# Designing a nanobody against a cyclic nucleotide-binding domain protein

The target is a cyclic nucleotide-binding domain protein from Bacteroidota: MSRFELFLKYPLFKGMSMDELFPLLTKVSLDFDNYTAGDLIFNKDIVCENLVFLLDGQVELENEQKEKRIAQGPELIVYTRLFGRKRNMPLTARALDNCSIMQIDRKSLLFLMRNSQTVLCNYLDLISDMIA

The starting nanobody, numbered sequentially along its chain, is: EVQLQASGGGFVQPGGSLRLSCAASGADYDDSAIGWFRQAPGKEREFVSAITLSSEPTHYYADSVKGRFTISRDNSKNTVYLQMNSLRAEDTATYYCAWLDFGRISEESAYWGQGTQVTVSS

Computed backbone of the complex, before any changes:
Amino acid sequence: MSRFELFLKYPLFKGMSMDELFPLLTKVSLDFDNYTAGDLIFNKDIVCENLVFLLDGQVELENEQKEKRIAQGPELIVYTRLFGRKRNMPLTARALDNCSIMQIDRKSLLFLMRNSQTVLCNYLDLISDMIA
Amino acid sequence: EVQLQASGGGFVQPGGSLRLSCAASGADYDDSAIGWFRQAPGKEREFVSAITLSSEPTHYYADSVKGRFTISRDNSKNTVYLQMNSLRAEDTATYYCAWLDFGRISEESAYWGQGTQVTVSS
């Protein structure tokens, strides 16, 4: 199985084939970063500008109520707060081991939604499930 | 260093066939791919097809070329081929091959070869 197919493990891309997704990903900006244990990845005090995908490794996530959980890649860990009135990061994230992170900015998300009804509906499902 | 050389373009009538070649050196990572892209004058470059460089390759195709184009690889010659059948006027473009991996899937981060012109006209 190709490493490119890791993208399909995320709920944002549920129900897509790589034939559909690969061309779209070639047109967007993807930011990749690596972290080691103890690194602060992002803080809830900053403006939320990106989707954040945990590709590999473990991170500790702390919400605004100071509740903690451990996330293990692959997981989409930030997908709210790109739109609407409250735009700060919803979580603080700290690496627990060697982690890989991918970020997609708001402009790229809008491109994906504009060019794939599947991505649009998946994003709406993610947001709707969060508030239900 | 990854080096890519695309060739095999030409003039062909609608319904005809061409085979493009992408000679690649230094592009032998298991989790990478060679992709074909095309650009017509005044249009954005678009994805055509890709093949992964693993021992069990995966093939990807844009909807516009599925069933007409076939991507393949000859490992003994480090060459990727794009067989283009049932060509149409809208397939006219400069065709480029590129080396991609998981962290270099976007056009701005990929390694690009020189293009080869394909012209489909009566």

All structures and outcomes described here are computed rather than measured.

## CDR3 and the neighboring loops

What happens when the binder takes Ser32 to Leu, Ile105 to Ser and Glu107 to Gln? Ser32 grazes target Phe4, Ile105 rests on target Phe4, Phe22 and Leu25, and Glu107 forms a salt bridge with target Lys27 and a backbone hydrogen bond with target Thr26.

The mutant comes out far behind the starting design in the prediction, and no reliable pose emerges. Losing both hydrophobic packing and a charge pair is a plausible cause, though no substitution is isolated.

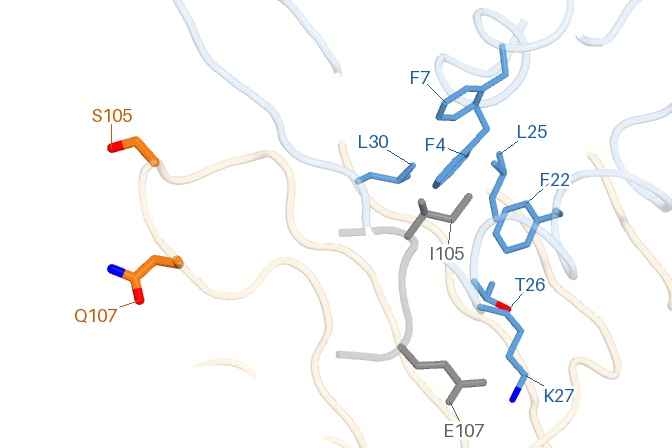
Ile105 to Ser and Glu107 to Gln, overlaid on the earlier pose near target Phe4, Phe22 and Lys27, with old side chains gray, new ones orange and target residues blue. The close-ups each come from a single predicted structure, whose polar contacts are dashed; only those that persist from model to model count as bonds in the text.

What about Asp101 to Glu, Ile105 to Leu and Ser106 to Asn? While Ile105 sits in the hydrophobic patch, Asp101 only brushes target Phe4, and Ser106 skims target Leu25, Thr26 and Val28.

This mutant comes out ahead and becomes the working design. Leu105 keeps the old contacts and adds target Thr26 and Leu30, Asn106 hydrogen-bonds to the backbone of target Val28, and Glu101 remains marginal. A better hydrophobic fit and the new bond may outweigh some packing lost by binder Phe37 and Phe102.

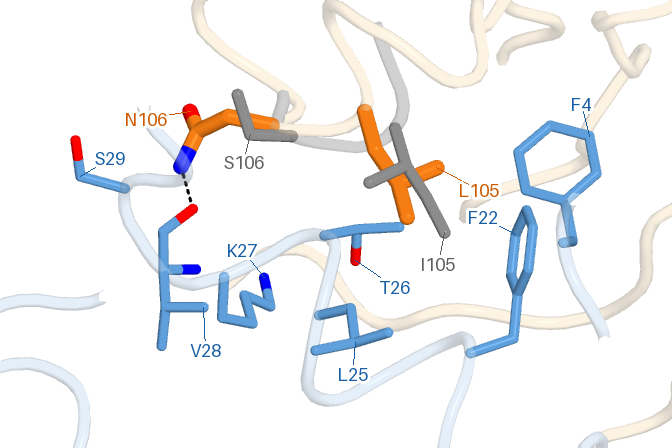
Ile105 to Leu and Ser106 to Asn, with target Phe4, Phe22, Leu25, Thr26 and Val28.

How does the working design respond to Thr52 to Ile, Phe102 to Leu and Gly103 to Leu? Thr52, in CDR2, touches target Ser2 and Phe4. Phe102 lies against target Arg3, Phe4, Phe7 and Phe32, the last of which Gly103 just reaches.

The prediction puts it far behind, with no dependable pose. Removing an aromatic ring from among the target's phenylalanines may contribute, as may added bulk at the other sites.

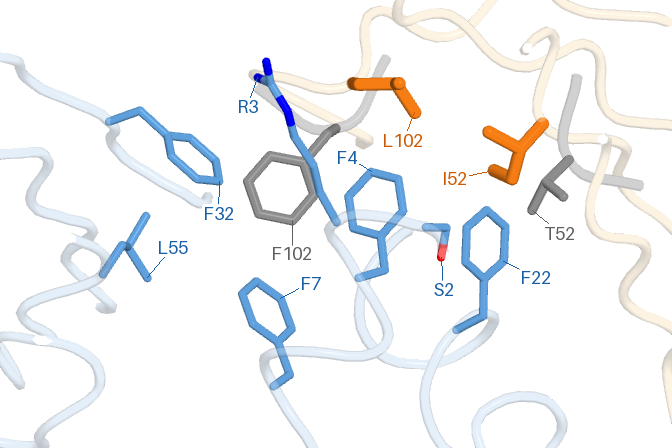
Phe102 to Leu and Thr52 to Ile, with target Ser2, Arg3, Phe4, Phe7 and Phe32.

What follows from Phe102 to Trp, Asn106 to Arg and Glu107 to Tyr? The old binder residues engage the target's aromatic cluster, Val28, and Thr26 and Lys27, respectively.

This combination falls far behind. Trp102 keeps the old contacts and adds target Leu6, but Arg106 lacks the hydrogen bond to target Val28, and Tyr107 cannot form the salt bridge. Those polar losses may explain the result, so tryptophan cannot be judged on its own.

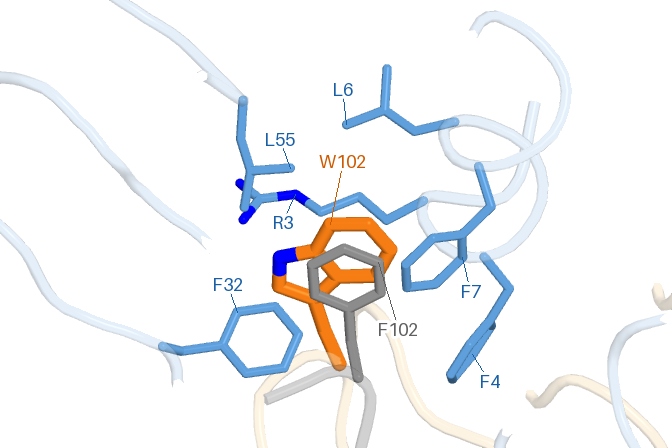
Phe102 to Trp, with target Arg3, Phe4, Leu6, Phe7 and Phe32.

What does Phe102 to Gln do alone, replacing the ring that meets target Arg3, Phe4, Phe7 and Phe32?

It leaves the mutant far behind in the prediction. Gln102 still touches target Arg3 and Phe7 but loses Phe4 and Phe32. A flexible polar amide is probably a poor stand-in for a flat hydrophobic ring among aromatic neighbors.

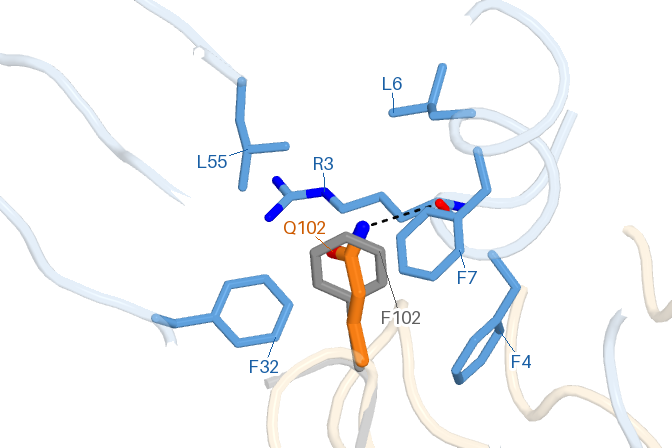
Phe102 to Gln, with target Arg3, Phe4, Phe7 and Phe32.

## The hydrophobic patch and its polar edge

How do Leu100 to Ile, Phe102 to Leu and Leu105 to Asp fare together? Leu100 touches target Phe22, Phe102 occupies the aromatic cluster, and Leu105 contacts target Phe4, Phe22, Leu25, Thr26 and Leu30.

They come out far behind, and the binder shifts on the target. Ile100 and Leu102 still pack against it, but Asp105 leaves the patch and ends up near target Asp31. Lost hydrophobic contact and repulsion between like charges are likely contributors.

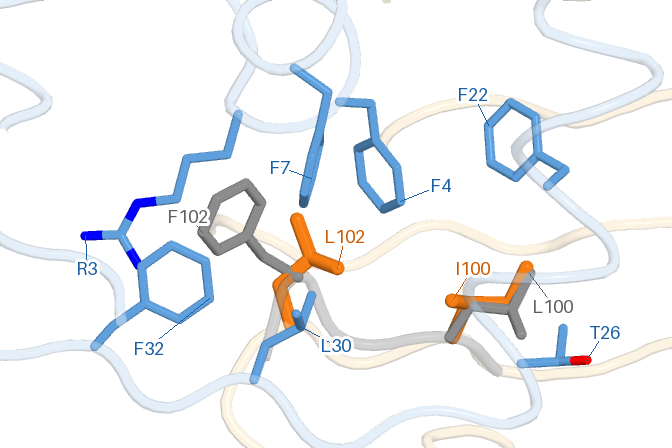
Phe102 to Leu and Leu100 to Ile, with the old binder overlaid on the new pose near target Phe4, Phe7, Phe22 and Phe32.

What comes of Asn106 to Phe, at the binder residue that touches target Val28 and hydrogen-bonds to its backbone?

The mutant lands far behind the working design. Phe106 contacts target Phe4 and Leu30, the hydrogen bond disappears, and binder Leu105 loses target Phe4 and Phe22. The ring seems to compete with its neighbor for the patch while giving up a polar anchor.

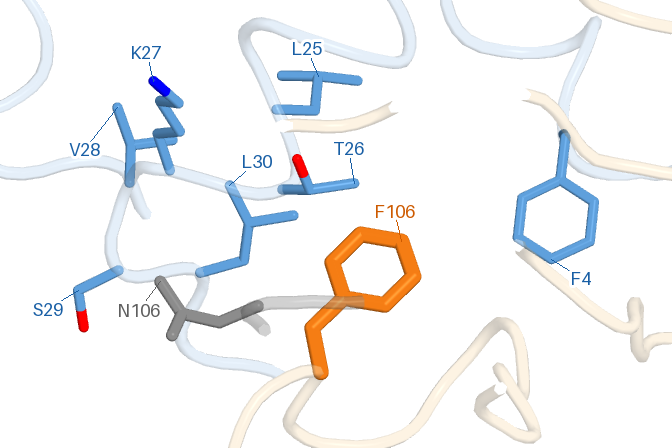
Asn106 to Phe, with target Phe4, Val28 and Leu30.

What if the substitutions are Phe102 to Gln, Gly103 to Ser and Leu105 to Met? Phe102 and Leu105 cover the target's aromatic cluster and hydrophobic patch, while Gly103 grazes target Phe32.

In the prediction, this mutant is far behind. Gln102 hydrogen-bonds to target Arg3, Ser103 rests on target Phe32, and Met105 keeps most of leucine's contacts. Given glutamine's result alone, these gains probably cannot make up for the missing ring.

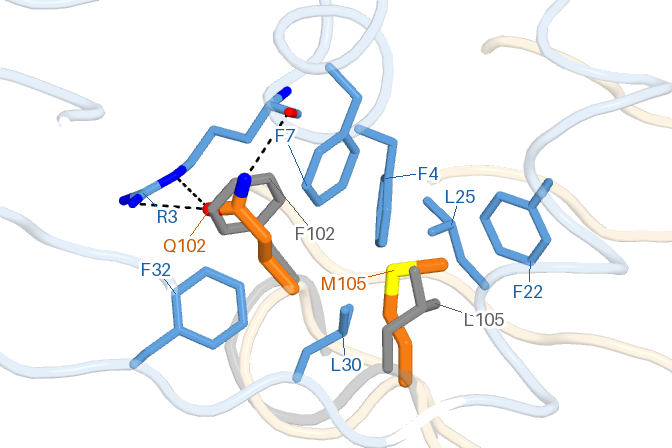
Leu105 to Met and Phe102 to Gln, with target Arg3, Phe4, Phe22, Leu30 and Phe32.

Where does Glu107 to Thr leave the binder? Glu107 pairs with target Lys27 through its side chain and with target Thr26 through its backbone.

It comes out behind, though by less than the preceding mutant. Thr107 keeps the backbone bond and adds a hydrogen bond to the backbone of target Thr26. However, target Lys27 loses both the salt bridge and its bond with binder Arg45, which suggests that holding this lysine matters more.

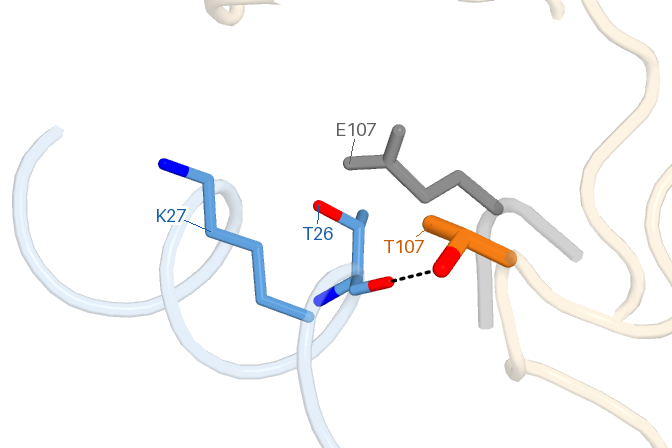
Glu107 to Thr, with target Thr26 and Lys27.

What is the effect of Ser32 to Trp, Glu101 to Leu and Leu105 to Lys? Ser32, in CDR1, and Glu101 only skim target Phe4, whereas Leu105 fills the hydrophobic patch.

The prediction places this mutant far behind, in an altered pose. Trp32 reaches the target's aromatic cluster, but Leu101 finds no lasting contact, Lys105 merely brushes target Asp31, and binder Asn106 loses its hydrogen bond. As with aspartate, a charge at 105 appears ill suited to the patch, although neither is tested alone.

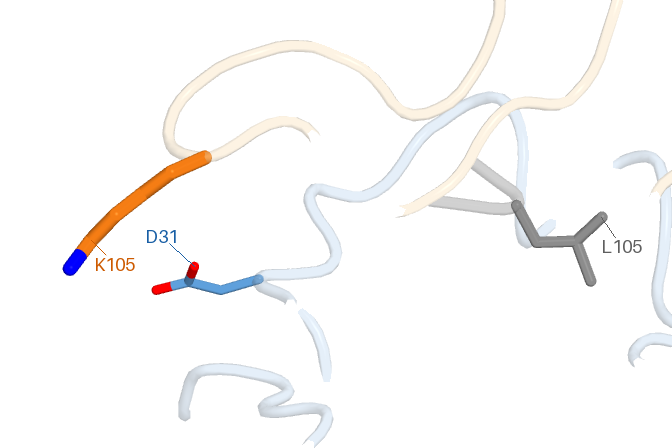
Leu105 to Lys, with the old binder overlaid on the new pose near target Asp31.

## CDR3 beside target Phe32 and Phe22

How does Gly103 to Glu fare, where the binder makes only glancing contact with target Phe32?

It comes out ahead in the prediction and joins the working design. Glu103 now lies against target Phe32. Its methylene groups probably supply packing that glycine, with no side chain, cannot.

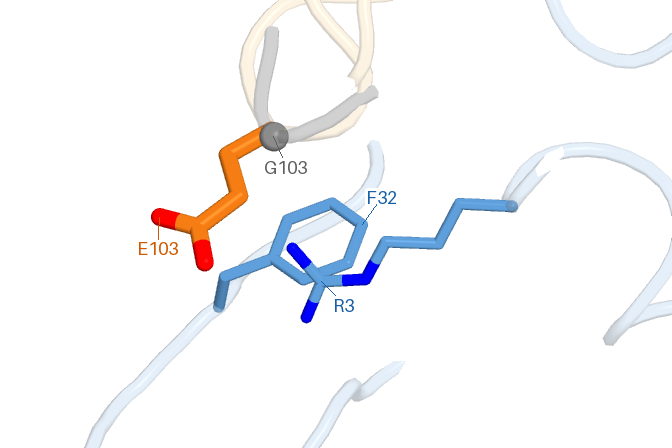
Gly103 to Glu, with target Arg3 and Phe32.

What about Leu100 to Ser, Glu101 to Ala and Phe102 to Pro? Leu100 meets target Phe22, Glu101 grazes target Phe4, and Phe102 sits in the aromatic cluster.

The mutant finishes far behind and cannot be placed reliably on the target. It probably suffers from losing large hydrophobic side chains, and proline may also distort the loop.

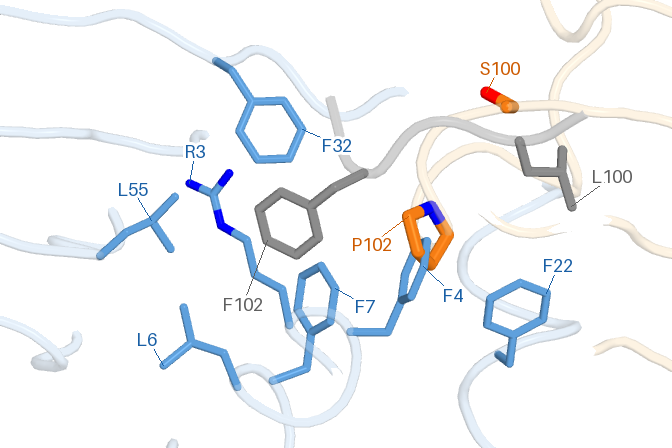
Phe102 to Pro and Leu100 to Ser, overlaid on the earlier pose near target Phe4, Phe7, Phe22 and Phe32.

What happens with Leu100 to Phe, at the binder residue resting on target Phe22?

The prediction puts it ahead, and the working design keeps it. Phe100 touches both Phe22 and Thr26 on the target helix. Elsewhere, binder Thr58 gains a hydrogen bond to target Glu5 and binder Glu103 a salt bridge to target Arg3, while binder Arg45 loses its bond to target Lys27. The ring may fill the space better and help the neighboring loops settle.

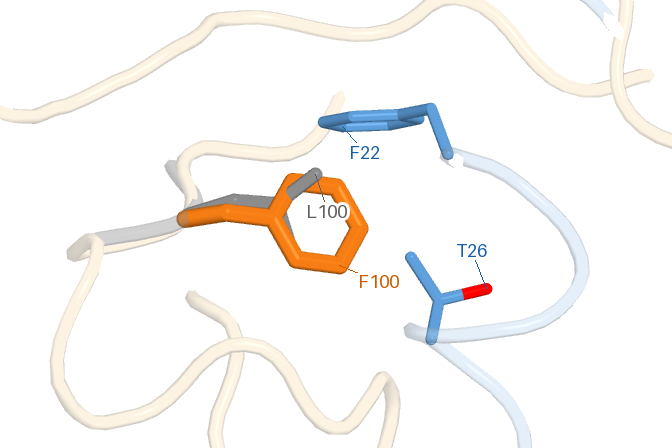
Leu100 to Phe, with target Phe22 and Thr26.

How does Phe100 to Lys compare, given that the ring contacts target Phe22 and Thr26?

This mutant drops far behind. Lys100 loses those contacts and only brushes target Phe4, and binder Glu107 loses its backbone bond to target Thr26. A flexible charged chain seems a poor match for this largely nonpolar site.

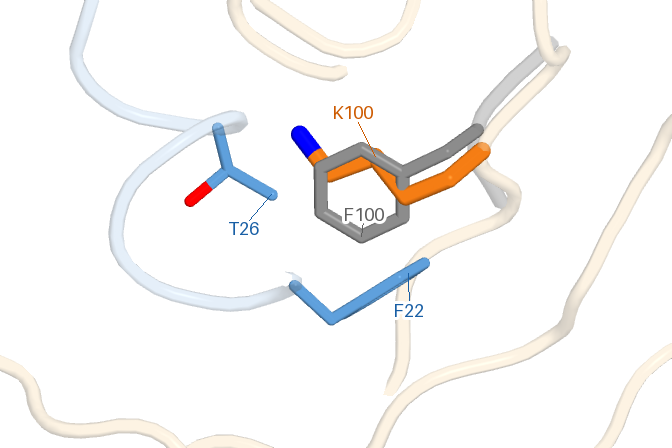
Phe100 to Lys, with target Phe22 and Thr26.

And what does Phe100 to Trp do at the same site, against target Phe22 and Thr26?

It comes out far behind in the prediction. Trp100 touches the same residues, and binder Leu105 loses target Phe7. The contacts hardly explain so large a drop, though the bigger ring may crowd the loop.

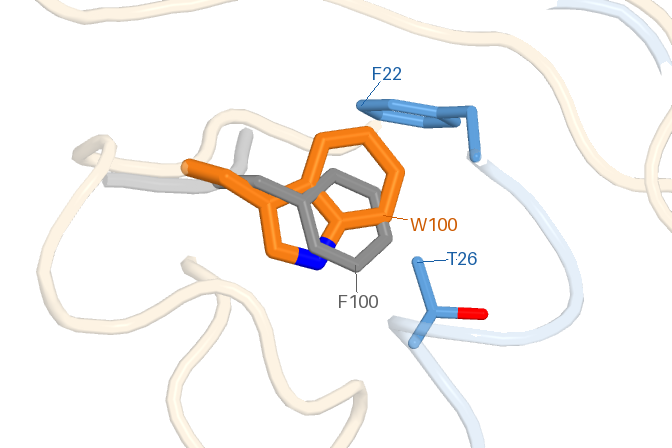
Phe100 to Trp, with target Phe22 and Thr26.

## The whole interface

The best design carries Leu100 to Phe, Asp101 to Glu, Gly103 to Glu, Ile105 to Leu and Ser106 to Asn. It comes out far ahead of the start, with a confidently predicted interface.

Its sequence is: EVQLQASGGGFVQPGGSLRLSCAASGADYDDSAIGWFRQAPGKEREFVSAITLSSEPTHYYADSVKGRFTISRDNSKNTVYLQMNSLRAEDTATYYCAWFEFERLNEESAYWGQGTQVTVSS

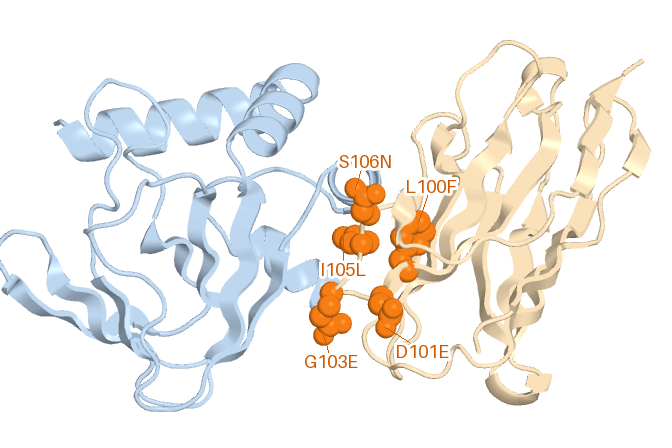
The final complex, with the target pale blue, the binder pale orange and side chains that differ from the start as orange spheres.

What does this target want from a binder? The predictions favor a hydrophobic CDR3 core: Phe100 against target Phe22 and Thr26, Phe102 among target Phe4, Phe7 and Phe32, and Leu105 spanning the patch between them.

Around that core, they favor Glu103 beside target Arg3 and Phe32, Asn106 bonded to the backbone of target Val28, and Glu107 paired with target Lys27. Unchanged framework residues add modelled support, with binder Phe47 and Tyr60 on target Phe22 and binder Lys66 paired with target Asp19.

The predictions argue against lysine or tryptophan at binder position 100, glutamine at 102, phenylalanine at 106 and giving up the salt bridge at 107. A polar or charged residue at 105 also looks best avoided, although that evidence comes only from combined substitutions.